Designing a minibinder for a bacterial dehydrogenase domain

A proline sits in a short loop on this target, offering a small nonpolar surface between two glutamates. The protein is a bacterial D-isomer specific 2-hydroxyacid dehydrogenase catalytic domain-containing protein, and its partner here is a helical minibinder of 63 residues. All structures and outcomes below are computed predictions, with nothing measured.

Target sequence: MIRILIADRLSAKTMDLLNEIPEFETSEKIGLSSAQLQEEIKNADALIISGSMPLSEEILNQGGDLKLIVRSSGGSGPIDTAAAQSKNIEIRTAEGHHTAQSGEKLEETIEIDVIAILKEFFNV

Starting binder: MSLFDLWLRSYGWTREDFEARVRRLYEVFVRNGGSDREFLKSFARRYLPMFLRFLREYRARNQ

Backbone model:
């Protein structure tokens, strides 16, 4: 089973879609402190987290089995890319997009990207 | 038609569709060395919230 730690709130629709993927085992834990996050990622293969969350070497060092971090909401939190590379952790941002008609519904396309990134990375 | 059938219908599923989804989940658990207890916990985590959400909506429409 691929263990996915969801540390940023996703819609009920998106959670339903993730839960229909039998290879994925989700764990939703919202509002973690940095210390709590460091503990929780020890048991995760992927992390879904706010784009505003700093990804320091201290945090990245704790993810022994962690392979992927998906930044699922806006923000520009700093990333220690050298630490991520040394730990073989890939960091992706779920950017989404808006159509010319819809312009305002970027958040929904972000969550579609989260699912797509997970499925592509783990080949599901 | 039972509440279970109405719930499945709300997702466009037949009983056969749902049985196949559950069987696939169990096969993935067995392939990964998972216990029946772990399977049952994962089954409930995935489907119980969906069913409870359906029941709340059904109750609101039929009060």
């Amino acid at each position: 089973m691929i263990r996915i730690l969801i540390a940023d709130r996703l819609s009920a629709k998106t959670m339903d879609l993730l839960n229909e993927i039998p290879e994925f085992e989700t764990s939703e834990k919202i509002g973690l402190s940095s210390a709590q996050l460091q503990e929780e990622i020890k048991n995760a293969d992927a992390l879904i987290i706010s784009g505003s969350m700093p990804l320091s070497e201290e945090i990245l060092n704790q993810g022994g089995d962690l392979k992927l971090i998906v930044r699922s909401s806006g923000g520009s939190g700093p990333i220690d890319t050298a630490a991520a590379q040394s730990k073989n952790i890939e960091i992706r941002t779920a950017e989404g997009h808006h159509t010319a008609q819809s312009g305002e519904k970027l958040e929904e396309t972000i969550e579609i990207d989260v699912i797509a990134i997970l499925k592509e990375f783990f080949n599901v | 038609m039972s509440l279970f059938d109405l719930w499945l219908r709300s997702y466009g599923w037949t009983r056969e569709d749902f049985e196949a989804r559950v069987r696939r989940l169990y096969e993935v658990f067995v392939r990964n060395g998972g216990s029946d207890r772990e399977f049952l916990k994962s089954f409930a985590r995935r489907y119980l919230p969906m069913f409870l959400r359906f029941l709340r909506e059904y109750r609101a429409r039929n009060q």

The proline is the target's Pro22. Each trial makes substitutions in the binder and is compared with the baseline, the best design up to that point.

Problem: What happens with phenylalanine in place of Arg21 and tyrosine in place of Met50? Arg21, on the binder's second helix, forms a salt bridge with target Glu20. Met50, on the third, rests against target Asp16.

Solution: The modelled interface deteriorates sharply, and the binder cannot be placed reliably. Phenylalanine cannot form a salt bridge, and a rigid tyrosine may fit poorly where methionine can flex. The starting design remains the baseline.

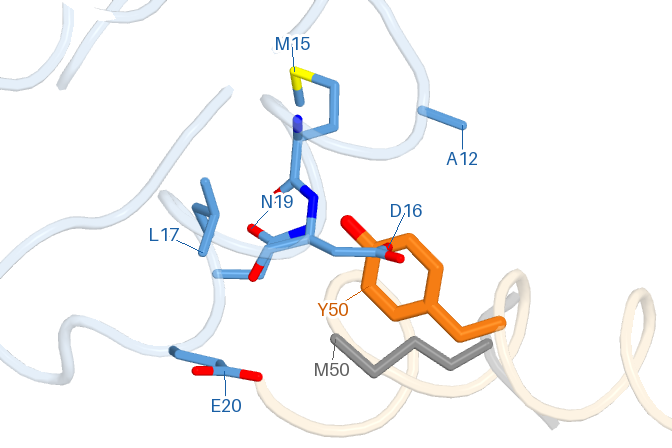
Tyrosine in place of Met50, overlaid on the baseline pose near target Asp16, Asn19 and Glu20, with the old side chain gray, the new one orange and target residues blue. Dashes in these pictures mark polar contacts in a single prediction; a bond that most other predictions lack is treated as absent in the text.

Problem: What about lysine in place of Tyr11 and arginine in place of Lys41? Tyr11, on the first helix, only grazes target Asp16, while Lys41, on the third, has no lasting contact.

Solution: The pair comes out far ahead in the prediction, and both substitutions enter the baseline. Lys11 forms a salt bridge with target Glu20, while Arg41 stays unengaged. Another positive charge beside this acidic helix is a plausible reason, though neither substitution is tested alone.

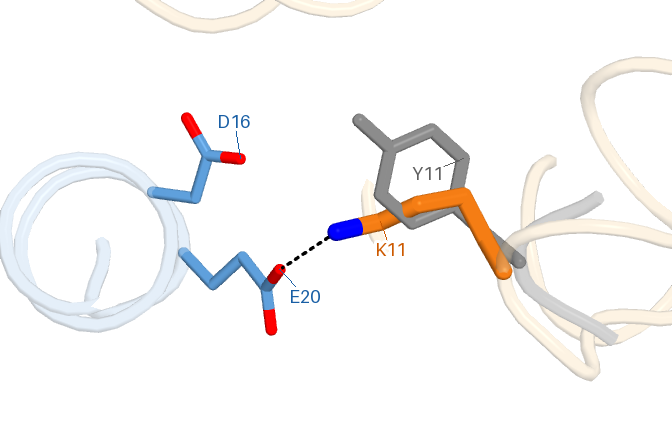
Lysine in place of Tyr11, with target Asp16 and Glu20.

Problem: How does the design fare with lysine in place of Met50 and methionine in place of Arg53? Both positions face target Asp16, Met50 through packing and Arg53 through a salt bridge.

Solution: The calculation strongly disfavors the pair and finds no dependable binding arrangement, so the baseline stands. The charge and the nonpolar chain have traded places, which suggests that their exact positions matter.

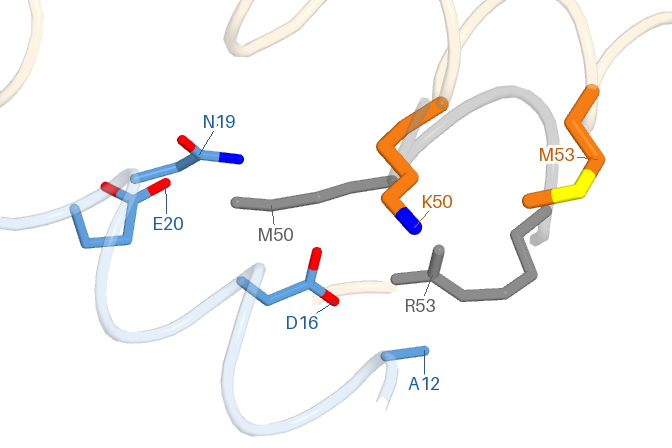
Lysine in place of Met50 and methionine in place of Arg53, near target Ala12, Asp16, Asn19 and Glu20.

Problem: What follows from isoleucine in place of Leu25 and alanine in place of Arg53? Leu25 lies against target Pro22 from the second helix, and Arg53 pairs with target Asp16.

Solution: This is predicted to be highly deleterious, leaving the binder's position uncertain, and neither substitution is kept. Alanine cannot replace the salt bridge, and isoleucine, which branches nearer the backbone than leucine, may meet the proline less well.

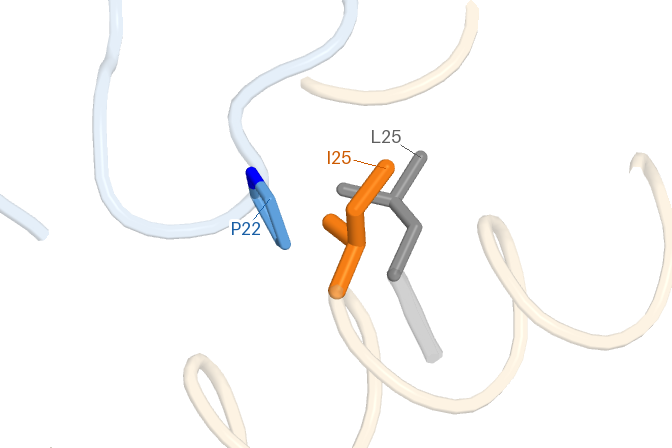
Isoleucine in place of Leu25, beside target Pro22.

Problem: What is the effect of phenylalanine in place of Val28 and lysine in place of Asn32? On the second helix, Val28 touches target Met1 and Pro22, and Asn32 hydrogen-bonds to the backbone of that methionine.

Solution: The variant comes out behind in the prediction and is dropped. Phe28 keeps both contacts and adds target Glu23, but Lys32 only brushes target Met1. Binder Ser42 and Arg46 also lose their bonds to target Glu25, so the larger side chains may be shifting the binder.

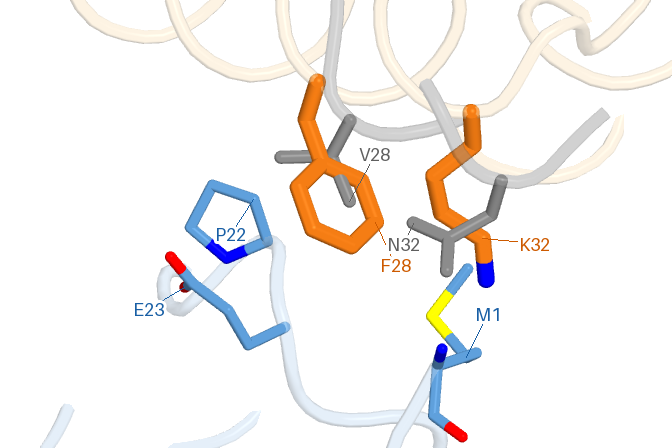
Phenylalanine in place of Val28 and lysine in place of Asn32, with target Met1, Pro22 and Glu23.

Problem: How do asparagine in place of Arg24 and valine in place of Leu25 compare? Both original residues cover target Pro22, and Arg24 also forms a salt bridge with target Glu23.

Solution: The modelled interface deteriorates greatly, with no trustworthy placement, and the baseline holds. Both replacements are shorter, so they probably leave the proline poorly covered, and asparagine has no charge to offer the glutamate.

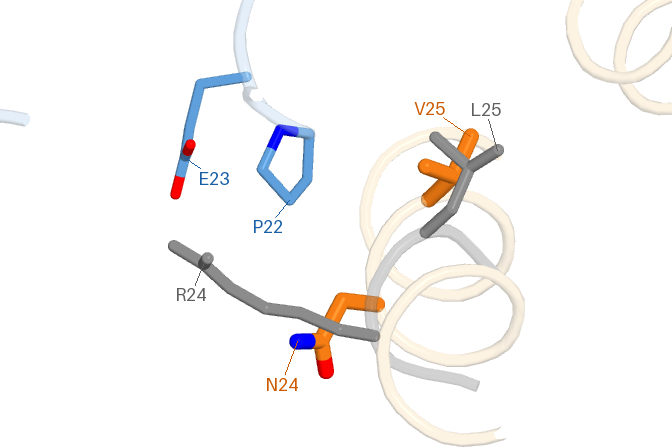
Asparagine in place of Arg24 and valine in place of Leu25, with target Pro22 and Glu23.

Problem: What comes of leucine in place of Val28 and tyrosine in place of Arg45? Val28 contacts target Met1 and Pro22. Arg45, on the third helix, hydrogen-bonds to target Asn19 and Thr26 and pairs with target Glu25.

Solution: The pair is heavily disfavored by the calculation and set aside. Leu28 keeps its contacts and adds target Glu23, while Tyr45 bonds to and leans on target Thr26 alone. Binder Asn32 loses its bond to target Met1, and binder Ser42 and Arg46 lose theirs to target Glu25. A thinner polar network is the likely cost.

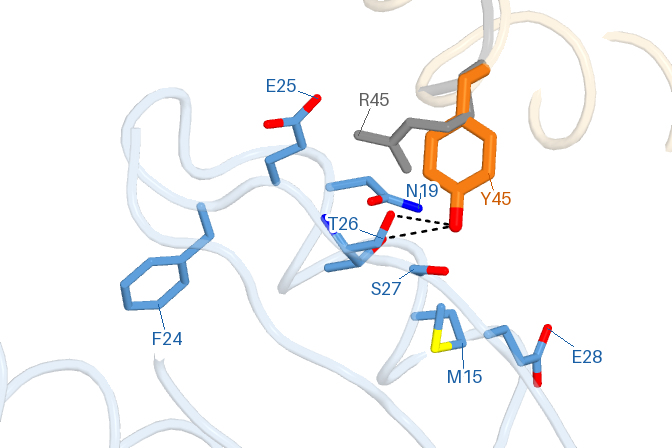
Tyrosine in place of Arg45, near target Asn19, Glu25 and Thr26.

Problem: What about lysine in place of Gly34 and phenylalanine in place of Arg59? Gly34 is in the loop after the second helix and Arg59 is late in the third. Neither has a steady partner on the target.

Solution: The modelled interface improves, and both substitutions join the baseline. Lys34 makes only glancing contact with target Met1, and Phe59 has no lasting contact, so the contacts do not explain the gain.

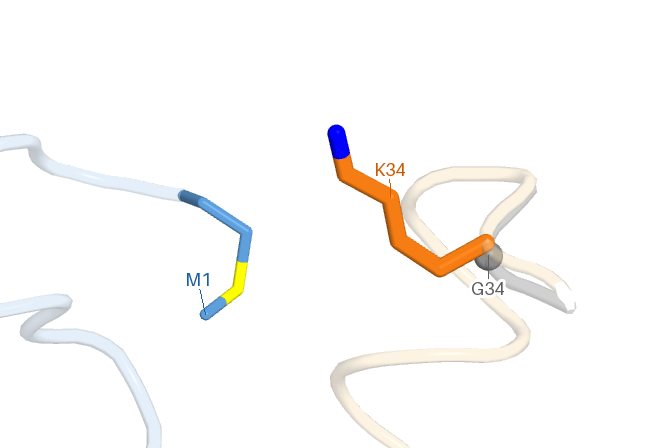
Lysine in place of Gly34, near target Met1.

Problem: What happens with threonine in place of Ser2 and arginine in place of Ala60? These positions, near the binder's two ends, make no sustained contact with the target.

Solution: The pair is predicted to be neutral and is not adopted. Neither new residue engages the target, which probably explains the small difference.

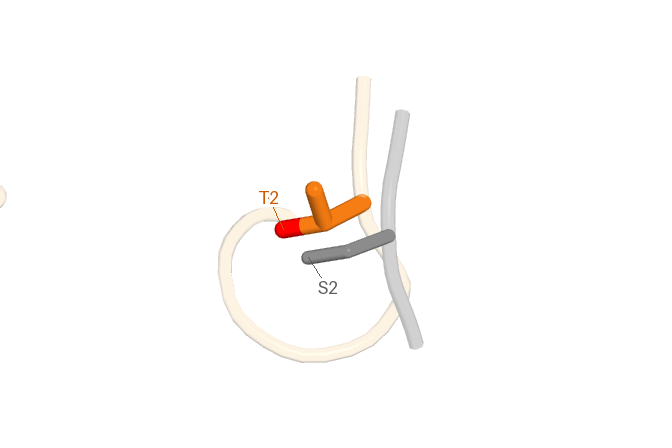
Threonine in place of Ser2, with no target residue close enough to draw.

Problem: How does the design fare with glutamate in place of Ala20 and glutamate in place of Arg61? These binder residues, on the second and third helices, have no regular contact with the target.

Solution: The variant comes out about level in the prediction, and the baseline stays. Neither glutamate finds a partner, so negative charge seems tolerable away from the acidic site.

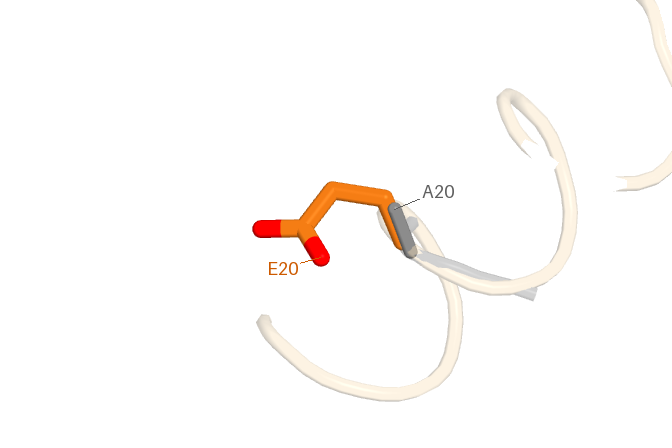
Glutamate in place of Ala20, with no target residue within drawing range.

Problem: What is the effect of methionine in place of Asn32 and leucine in place of Lys34? In this baseline, Asn32 rests on target Met1 and bonds to its backbone, while Lys34 just skims it.

Solution: The variant falls far behind in the prediction, with no settled position on the target, and is discarded. Nonpolar side chains might seem to suit a methionine, but they cannot reproduce asparagine's hydrogen bond, a plausible part of the loss.

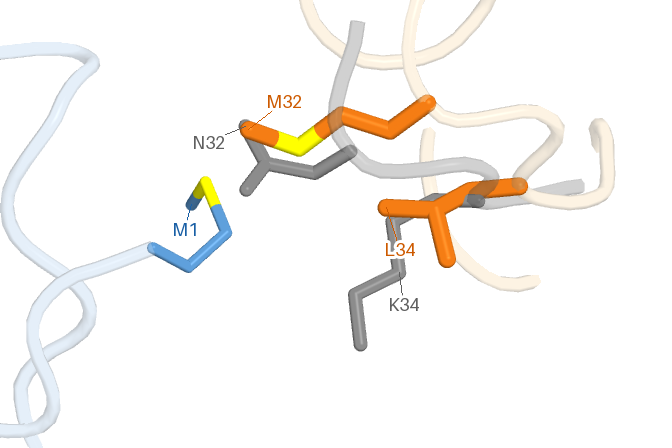
Methionine in place of Asn32 and leucine in place of Lys34, overlaid on the baseline pose beside target Met1.

Problem: What follows from aspartate in place of Arg21 and proline in place of Arg24? Arg21 pairs with target Glu20, and Arg24 lies against target Pro22.

Solution: The calculation strongly disfavors the pair and cannot place the binder with confidence, so the baseline is unchanged. Aspartate probably repels the glutamate, while proline, lacking a backbone amide hydrogen, may distort the second helix.

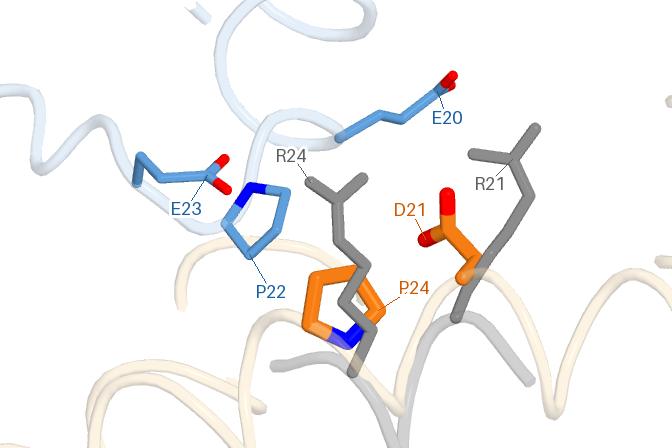
Aspartate in place of Arg21 and proline in place of Arg24, overlaid on the baseline pose with target Glu20, Pro22 and Glu23.

Problem: What about aspartate in place of Leu25 and leucine in place of Arg45? Leu25 covers target Pro22, and Arg45 hydrogen-bonds to target Asn19 and Thr26.

Solution: The substitutions are predicted to be severely deleterious, yield no reliable arrangement, and are left out. Each looks mismatched, putting a charge against the nonpolar proline ring and a hydrocarbon where hydrogen bonds were.

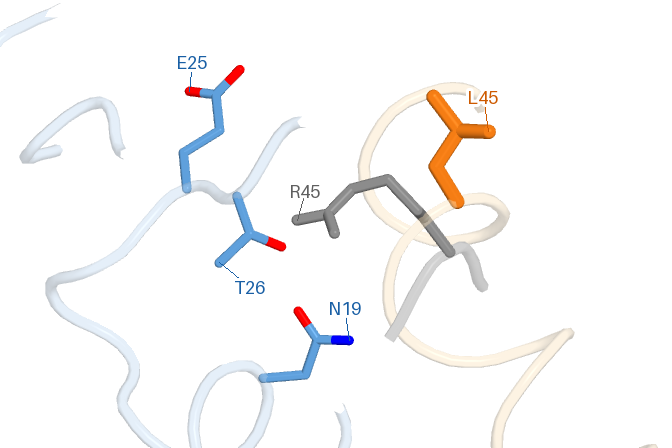
Leucine in place of Arg45, near target Asn19, Glu25 and Thr26.

Problem: How do phenylalanine in place of Val28 and lysine in place of Asn32 fare on the present baseline? Here Val28 touches target Met1, Pro22 and Glu23, and Asn32 packs against and bonds to target Met1.

Solution: The modelled interface deteriorates steeply, and the pair is again dropped. Phe28 keeps the same partners, but Lys32 has none. Binder Lys11 switches from target Glu20 to Asp16, and binder Arg53 gains contact with target Ala12. As before, extra bulk and a lost hydrogen bond may displace the binder.

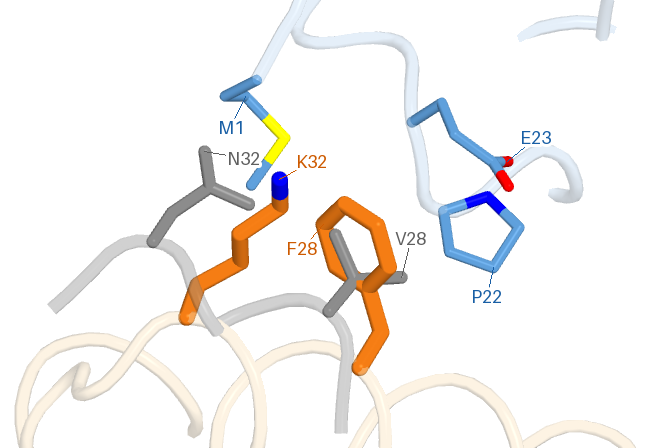
Phenylalanine in place of Val28 and lysine in place of Asn32, beside target Met1, Pro22 and Glu23.

Problem: What comes of tryptophan in place of Phe29 and isoleucine in place of Met50? Phe29, on the second helix, leans on target Met1, and Met50 on target Asp16.

Solution: The variant comes out far behind in the prediction and is not kept. Both new residues retain the old partners, so the contacts leave the loss unexplained. A poorer fit of side-chain shape is one possibility.

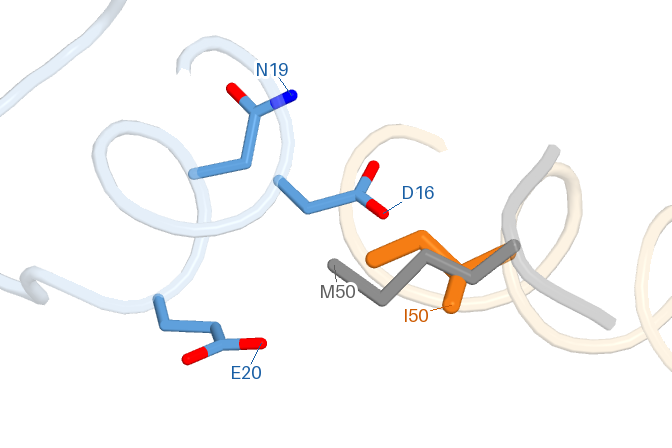
Isoleucine in place of Met50, near target Asp16, Asn19 and Glu20.

Problem: What happens with asparagine in place of Arg21 and asparagine in place of Arg53? The arginines form salt bridges with target Glu20 and Asp16, respectively.

Solution: The pair is strongly disfavored by the calculation, with no convincing placement, and the baseline stands. Asparagine is polar but short and uncharged, so it probably cannot stand in for either bridge.

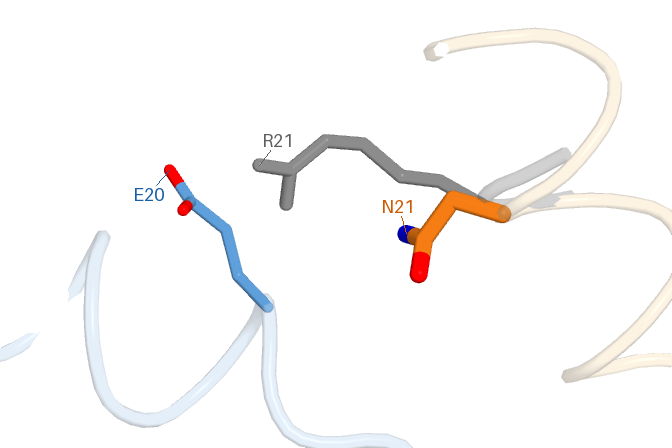
Asparagine in place of Arg21, overlaid on the baseline pose near target Glu20.

The best design overall carries Lys11, Lys34, Arg41 and Phe59. It comes out far ahead of the start in the prediction, with a confidently modelled interface.

Final binder: MSLFDLWLRSKGWTREDFEARVRRLYEVFVRNGKSDREFLRSFARRYLPMFLRFLREYFARNQ

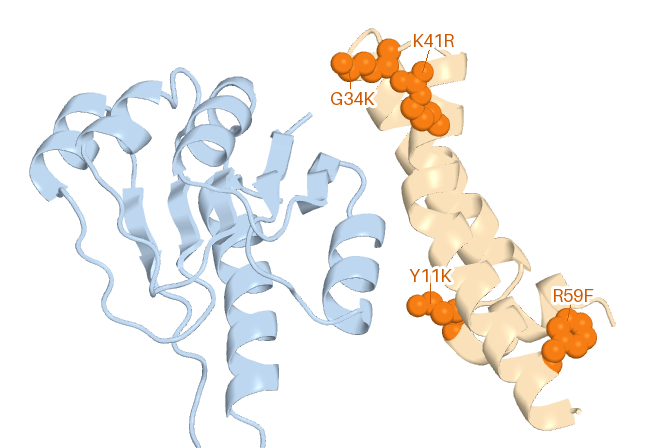
The final complex, with the target pale blue, the binder pale orange and side chains that differ from the start as orange spheres.

The predictions favor long, positive side chains facing the target's acidic helix: binder Lys11 and Arg21 at target Glu20, and binder Arg53 at target Asp16. Binder Trp13 and Met50, respectively, pack against the same two residues. Around target Pro22 and Met1, the preference is for close packing from binder Arg24, Leu25, Val28 and Phe29, with Asn32 bonding to the target backbone. Binder Arg45 supplies hydrogen bonds to target Asn19 and Thr26, while binder Arg46, never varied, bonds to the backbone of target Asn19, Ile21 and Phe24.

Because substitutions come in pairs, individual roles remain inferences. Still, the predictions argue against removing the salt bridges, shortening the side chains over the proline, enlarging binder positions 28 and 29, reshaping position 50, or giving up the hydrogen bonds at 32 and 45. They leave more freedom at binder positions 2, 20, 60 and 61, away from the interface.